# Minibinder variants against a Bacteroidota SH3 domain-containing protein

A phenylalanine ends the chain of the target, an SH3 domain-containing protein from Bacteroidota, and helices 2 and 3 of the starting 79-residue minibinder gather around it. Nearby, the target offers a methionine, a glycine-rich loop and aspartates. All structures and changes in binding described here come from computation, not from laboratory measurement.

Target sequence: MLKFLTFILLSIFSSTCFAQFAKIIDKDGYTNLREKASATSRIVGKINSEEIVYTFHDDEFGNWRIADYRNEKNELITGYIHKSRLKEIASYEQIPSLLSNRASASFQMKDIQIDIESDDFDYAKHKKDFSISDYGTYSILDRYKGQEMWGTDGTIPQTHYKSIIIQIRNKTIRIPERDIENLFNINNESVGCYYDYEKDCLYIVATNGDGAGGYVVLFKIEKGKYAGKKLEMPF

Starting binder, the first incumbent: MPKFSRENYPPPDTDDPEVLMDYAEEVLDYVEETDDKKDARAALHLVRQVLAKHFDVLSREPRYLPVYHRFKHLYSRHK

Modelled complex:
């Protein structure tokens, strides 16, 4: 009598571990950042409504999210926020993609158009713009034009942004070169664009980088004006 | 303590999470104690490589979560 052994290695562990940008929604004007996944745990920070955090979901923490928050001084504060105080950026109306390839991405909906261009990075041309640390048998690129590098882990960048241009109603907005020149290894297929009609806020989100250099970026256009960026590690 | 280098702080050649986390904490101890900002940044890049390898599983485990939080805090401070 032969018993059939089923070799189906079915991992039923759901993909419940993911990370994304979220906006604080709290009618009190702010929410508490907690030390532990508990409403009675110590408060380690306060975050105003409408501010952006990067959240990490894990079923082990129930209705709580780990949140990374960067204040106006770009200081990182990490803690827990109850999901009822969070609005996921990706839950806003998505602006449809027209084109997405290695060199460009385009999005359009009504009177909103977003055009992203990337290019191969010319290291030879920009070699002097790097700060280099030498550790004997290897070197690490530390900074580019005095700024922290995002998208590599000390290696030569392969691609970078050429431009990010938003056309919204009668305005053309170019994200400043200073805000994109240190962002490397662009993944145009990762781009999502989301619009909050109530606040007139446009969000452009990308997951870029190579290997250990992976990063997430959010660019904000608020009421027809560029309103800055958020950069985080995906872990 | 010795100056940061791969010879003085060799990364382990293993996927054992306890070995990887012990290594990460050892290098993070160096980062907290050194006055050399470039060495600290190089050390943090190496820890990032180690921690990024299996982060989708390890960064959520309660016993390893403190190592990931410590790393992110130090990395942010040394940018």
């Amino acid at each position: 009598m032969l018993k059939f052994l089923t070799f189906i290695l079915l991992s039923i562990f759901s993909s419940t571990c993911f990370a994304q940008f979220a906006k604080i929604i709290d009618k009190d004007g702010y929410t508490n950042l907690r030390e532990k996944a508990s409403a009675t745990s110590r408060i380690v920070g306060k975050i105003n409504s409408e501010e952006i955090v990067y959240t990490f979901h894990d079923d082990e923490f129930g209705n709580w999210r780990i949140a990374d928050y960067r204040n106006e001084k770009n200081e990182l504060i990490t803690g827990y926020i109850h999901k009822s105080r969070l609005k996921e950026i990706a839950s806003y109306e998505q602006i449809p993609s027209l084109l997405s390839n290695r060199a460009s991405a385009s999005f359009q909906m009504k009177d909103i158009q977003i055009d992203i261009e990337s290019d191969d990075f010319d290291y030879a041309k920009h070699k002097k713009d790097f700060s280099i640390s030498d550790y004997g048998t290897y070197s690490i690129l530390d900074r580019y034009k005095g700024q922290e590098m995002w998208g590599t882990d000390g290696t030569i960048p392969q691609t970078h942004y050429k431009s990010i241009i938003i056309q919204i109603r009668n305005k053309t907005i170019r994200i400043p070169e200073r805000d994109i020149e240190n962002l490397f290894n662009i993944n145009n297929e990762s781009v999502g664009c989301y619009y909050d009609y109530e606040k007139d806020c446009l969000y452009i989100v990308a997951t870029n980088g190579d290997g250990a250099g992976g990063y997430v970026v959010l660019f904000k256009i608020e009421k027809g004006k560029y309103a800055g960026k958020k950069l985080e590690m995906p872990f | 303590m010795p100056k940061f280098s791969r010879e003085n702080y060799p990364p382990p050649d293993t996927d054992d999470p306890e070995v990887l986390m012990d290594y990460a904490e050892e290098v993070l101890d160096y980062v907290e104690e050194t006055d050399d900002k470039k060495d600290a940044r190089a050390a943090l890049h190496l820890v990032r490589q180690v921690l990024a390898k299996h982060f989708d599983v390890l960064s959520r485990e309660p016993r390893y979560l403190p190592v990931y939080h410590r790393f992110k805090h130090l990395y942010s401070r040394h940018k």

## Phe55Ile + Lys79His

The binder is altered by Phe55Ile + Lys79His, and its predicted grip stays about the same. On helix 2, Ile55 rests against target Phe235 as the phenylalanine does. At the binder's tail, His79 gives up a salt bridge to target Glu148 but also removes a positive charge near target Arg70, effects that may cancel. Neither change is kept.

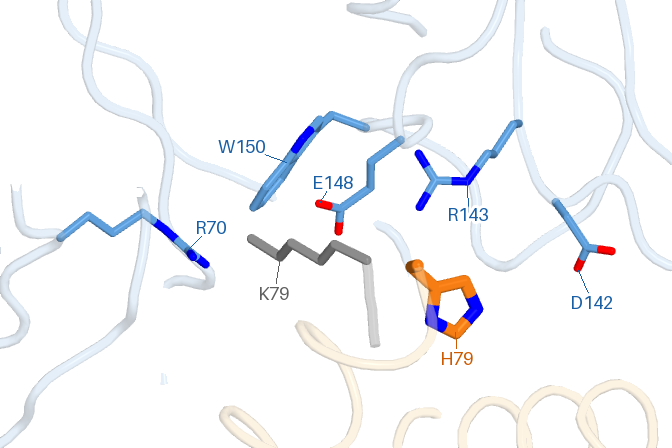
Lys79His near target Arg70, Arg143 and Glu148, with the old side chain gray, the new one orange and target residues blue. The close-ups each come from a single predicted structure, whose polar contacts are dashed; some don't hold up in repeat predictions, and the text doesn't count them.

## Arg48Pro + Arg60Met

Arg48Pro + Arg60Met, placed in the incumbent, leaves modelled binding roughly where it was. Proline on helix 2 loses the arginine's hydrogen bonds to the backbone of target Ala212 and Gly214. The binder shifts, its loop residue Met60 reaches target Phe235, and its His69 hydrogen-bonds to target Asp68, possibly making up the loss. The starting design stays.

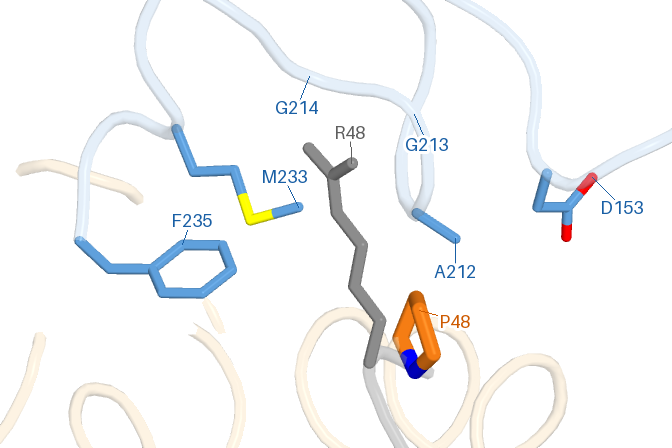
Arg48Pro beside target Asp153, Ala212, Gly214 and Phe235.

## Ala52Leu + Arg60Met

After Ala52Leu + Arg60Met, the binder shows a large loss in predicted affinity, and the pair is dropped. In the incumbent, Ala52 on helix 2 sits against target Ala212 and Phe235; the variant cannot be placed reliably. Since Met60 is tolerated in the previous variant, crowding by leucine is the likelier cause.

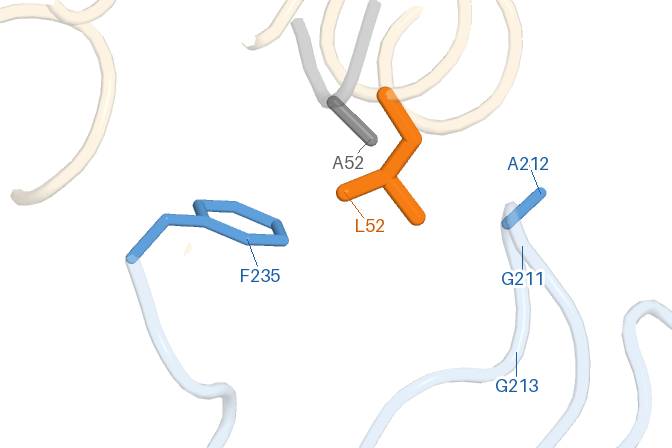
Ala52Leu among target Gly211, Ala212, Gly213 and Phe235.

## His45Arg + Lys72Asn

With His45Arg + Lys72Asn, the computed grip loosens and the incumbent stands. Binder His45, on helix 2, hydrogen-bonds to target Asp153, while Lys72, on helix 3, pairs with target Asp68 and bonds to the backbone of target Phe235. Asparagine lacks lysine's reach and charge, but with no dependable arrangement for the variant, either change could be responsible.

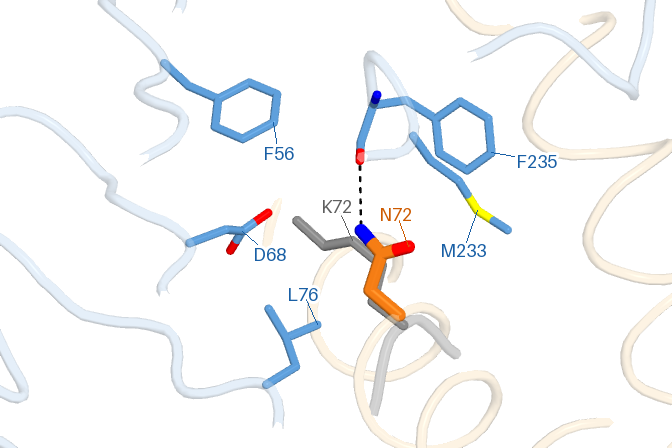
Lys72Asn near target Asp68, Leu76 and Phe235.

## Phe4Leu + Tyr75Phe

Phe4Leu + Tyr75Phe shifts predicted binding favorably, and this variant becomes the incumbent. In the binder's opening loop, Phe4 only grazes target Tyr135 and Tyr138, and Leu4 makes no lasting contact. On helix 3, Phe75 lies against target Met233 just as tyrosine does.

The differences appear elsewhere. Binder Arg48 trades some contact with the glycine-rich loop for a salt bridge to target Asp153, binder Glu7 hydrogen-bonds to target Thr137, and binder Arg41 no longer sits close to the like-charged target Arg143. The benefit may therefore be indirect, and it cannot be assigned to one change.

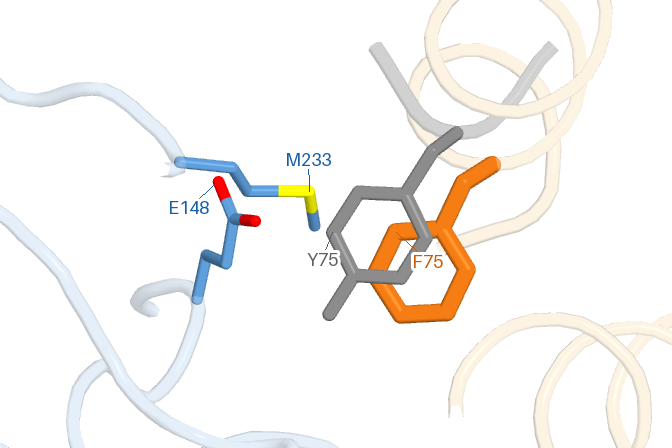
Tyr75Phe beside target Glu148 and Met233.

## His45Asn + His69Gln

After His45Asn + His69Gln, expected affinity falls far below that of the incumbent, which is retained. Binder His45 touches target Ile140 as well as bonding to Asp153, and His69 on helix 3 lies against target Ile66 and Thr78. Amides can hydrogen-bond but may not replace the packing of these rings. The variant's placement is too uncertain to check this.

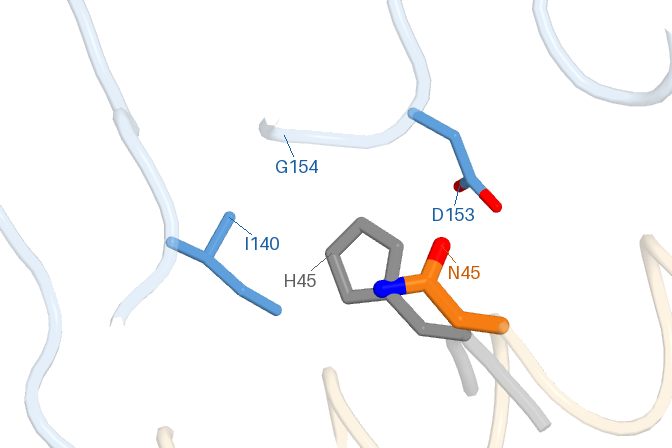
His45Asn next to target Ile140, Asp153 and Gly154.

## Tyr68Leu + Lys72Arg

Helix 3 is altered by Tyr68Leu + Lys72Arg, and the modelled hold weakens. The binder sits differently: where its Tyr68 meets target Phe235, Leu68 merely brushes target Ala212. Binder Arg72 keeps the positive charge but lacks the salt bridge to target Asp68, bonding to the backbone of target Gly211 instead. Charge alone apparently cannot preserve the arrangement when the neighboring ring is also gone. Both changes are discarded.

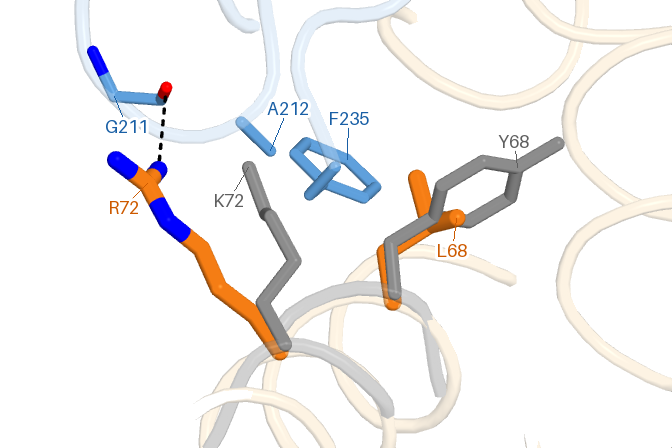
Tyr68Leu + Lys72Arg near target Gly211, Ala212 and Phe235, with the old binder laid onto the new pose.

## Leu65Val + Phe71Ser + Lys72Val

Leu65Val + Phe71Ser + Lys72Val shifts computed binding sharply for the worse and is not carried forward. On the incumbent's helix 3, Leu65 meets target Phe61, Phe71 covers target Met233 and Phe235, and Lys72 pairs with target Asp68. The variant has no trustworthy bound structure, plausibly because it sheds hydrophobic surface and a charge together.

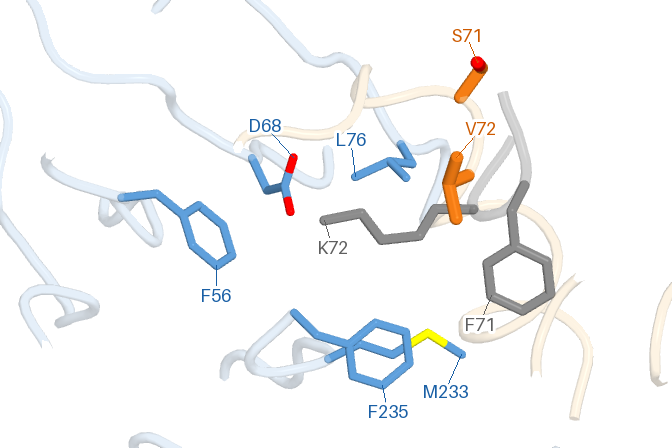
Phe71Ser + Lys72Val near target Asp68, Met233 and Phe235, with the variant laid onto the earlier design's pose.

## Ala52Val + Leu65Met + Phe75Trp

After Ala52Val + Leu65Met + Phe75Trp, the binder loses predicted affinity, so the incumbent remains. Binder Trp75 stays on target Met233 and adds a hydrogen bond to target Glu148, but Met65 loses the leucine's contact with target Phe61. Binder Val52 still meets target Ala212 and Phe235, while nearby binder Phe55 parts from target Phe56. Lost packing may outweigh the added bond.

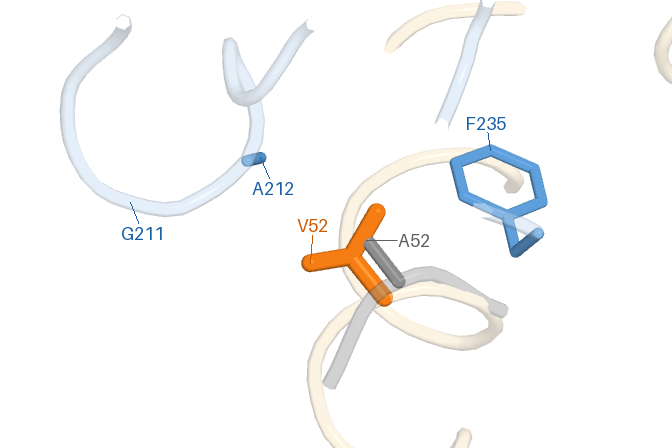
Ala52Val against target Gly211, Ala212 and Phe235.

## Arg48Tyr + Phe55Met + Lys72Met

The binder takes on Arg48Tyr + Phe55Met + Lys72Met, and its expected grip loosens greatly. The changes remove the charges that pair with target Asp153 and Asp68, along with the ring that touches target Phe56 and Phe235. Losing both salt bridges is a reasonable explanation, though no clear binding arrangement emerges to support it. The variant is set aside.

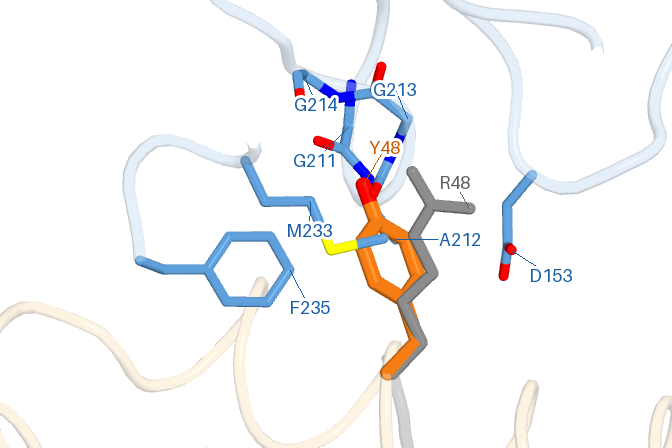
Arg48Tyr near target Asp153, Ala212 and Phe235, with the variant laid onto the earlier design's pose.

## Arg48Lys + Phe75Tyr + Ser76Asp

Arg48Lys + Phe75Tyr + Ser76Asp, placed in the incumbent, improves modelled binding, and all three changes carry forward. Binder Lys48 keeps the salt bridge to target Asp153 and the bond to the Ala212 backbone, and adds packing against target Met233 and Phe235. Binder position 75 returns to tyrosine, still against Met233.

On helix 3, Ser76 scarcely reaches target Arg70, whereas Asp76 forms a salt bridge with it and hydrogen-bonds to the backbone of target Leu76. This charge pairing could explain the gain, but so could the lysine's packing.

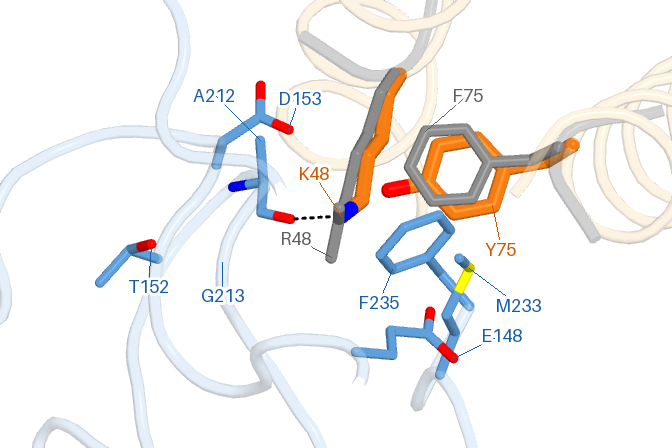
Arg48Lys + Phe75Tyr among target Glu148, Asp153, Ala212, Met233 and Phe235.

## His45Tyr + Phe55Asp

After His45Tyr + Phe55Asp, computed affinity drops steeply, and neither change is kept. Binder Tyr45 still touches target Ile140 and Asp153 but lacks the histidine's hydrogen bond. Binder Asp55 loses target Cys17 and Phe56 and leaves a carboxylate against target Phe235. A charge is probably costly on that nonpolar patch, where it gives up water without gaining a partner.

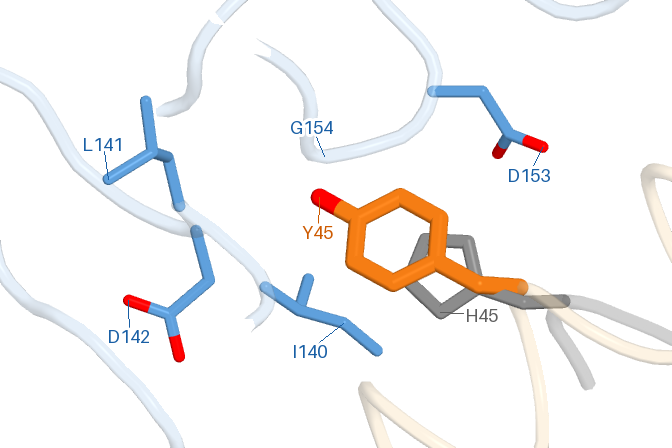
His45Tyr beside target Ile140, Asp142 and Asp153.

## Leu20Ile + Met21Leu

The binder is altered by Leu20Ile + Met21Leu. Its predicted grip tightens greatly, making this the incumbent. Both positions lie on helix 1, with no persistent target contact before or after. The binder nevertheless shifts: its Phe55 and Tyr64 reach target Phe18 and its Arg41 meets target Tyr135, while some contacts lapse, including binder His45 with target Ile140. Altered packing between the helices might reposition the binding face, but the contacts do not establish a cause.

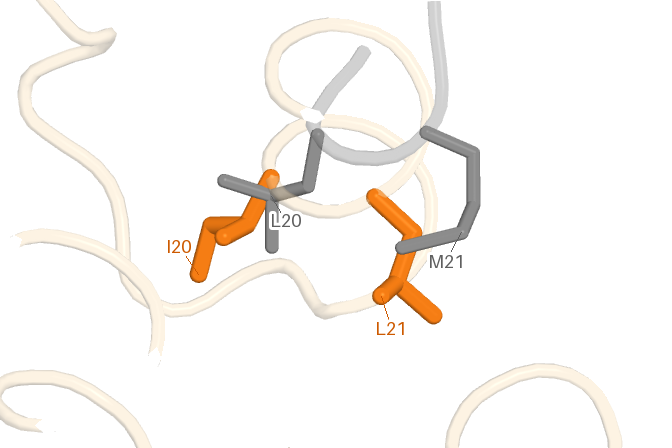
Leu20Ile + Met21Leu, with no target residue close enough to be drawn.

## Phe55Tyr + Tyr64Met

Phe55Tyr + Tyr64Met shifts expected binding unfavorably and is dropped. Both binder positions stay against target Phe235, and the hydrogen bond to its backbone passes from Tyr64 on helix 3 to Tyr55 on helix 2. Both lose target Phe18, however, which suggests that the wider aromatic cluster matters.

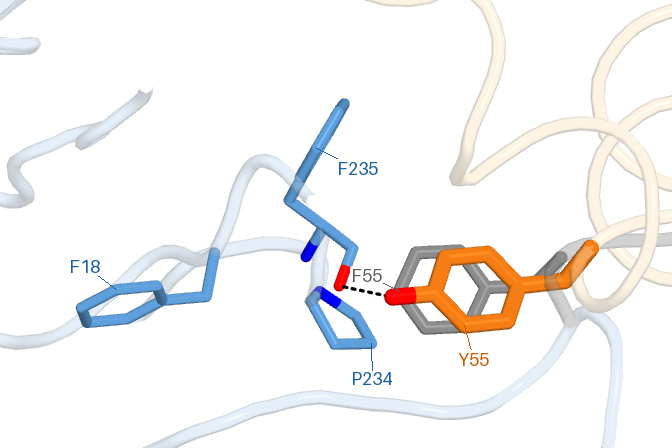
Phe55Tyr near target Phe18, Pro234 and Phe235.

## Leu65Tyr + Lys72Val

After Leu65Tyr + Lys72Val, the binder shows lower predicted affinity than the incumbent, which stays. Binder Val72 still touches target Leu76 but cannot form the lysine's salt bridges to target Asp68 and Glu232. The bulkier binder Tyr65 keeps target Phe56 and Ile66 and gains Cys17, yet loses target Asp58 and Phe18. Binder Phe55 and Tyr64 also leave Phe18. Both lost charge pairing and disturbed packing may contribute.

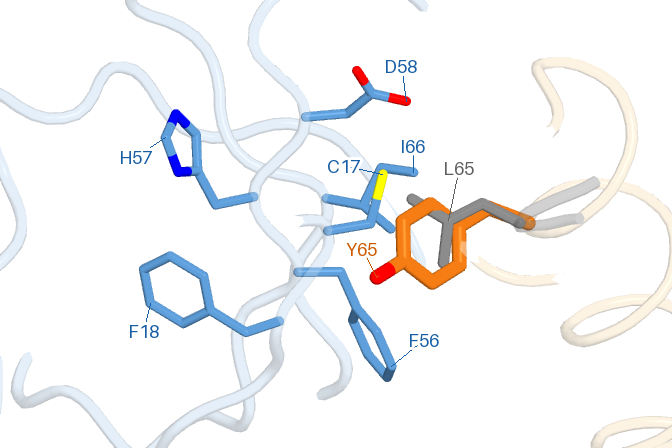
Leu65Tyr among target Cys17, Phe18, Phe56 and Ile66.

## Phe4Leu + Leu20Ile + Met21Leu + Arg48Lys + Ser76Asp

The best design overall carries these five changes. It is predicted to bind far better than the start, and its interface is modelled with confidence.

Final binder: MPKLSRENYPPPDTDDPEVILDYAEEVLDYVEETDDKKDARAALHLVKQVLAKHFDVLSREPRYLPVYHRFKHLYDRHK

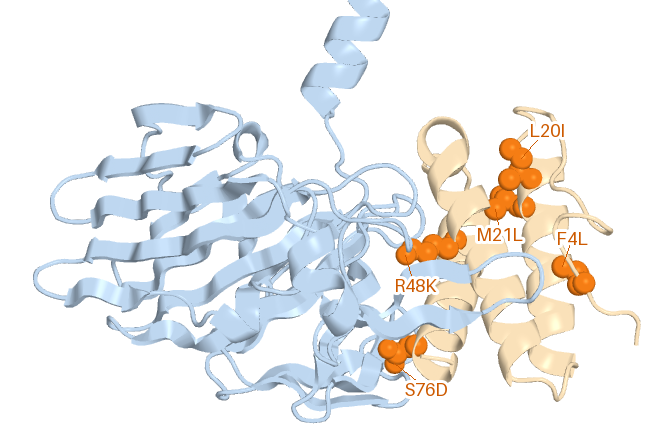
The whole final complex, with the target pale blue, the binder pale orange and side chains that differ from the start as orange spheres.

The predictions favor a hydrophobic face around target Phe235, Phe18, Phe56 and Met233, supplied by binder Phe55, Tyr64, Leu65, Tyr68 and Phe71. Isoleucine appears tolerable at binder position 55 in the starting design, while the variant with aspartate there fares far worse than its incumbent. Alanine is preferred at binder position 52, against the target's glycine-rich loop.

Around that face, they favor matched polar partners: binder His45, Gln49 and Lys48 for target Asp153, binder Lys72 for target Asp68 and Glu232, binder His69 for target Asp68, and binder Asp76 for target Arg70. Binder position 48 has some latitude, since even proline is tolerated alongside Met60. Away from the interface, the pair Ile20 and Leu21 on helix 1 is worth retaining.

The predictions argue against enlarging binder Ala52, stripping rings from the hydrophobic face, or replacing binder His45, Leu65 or Lys72. Every variant that replaces one of those three ranks lower, although always in company with other changes.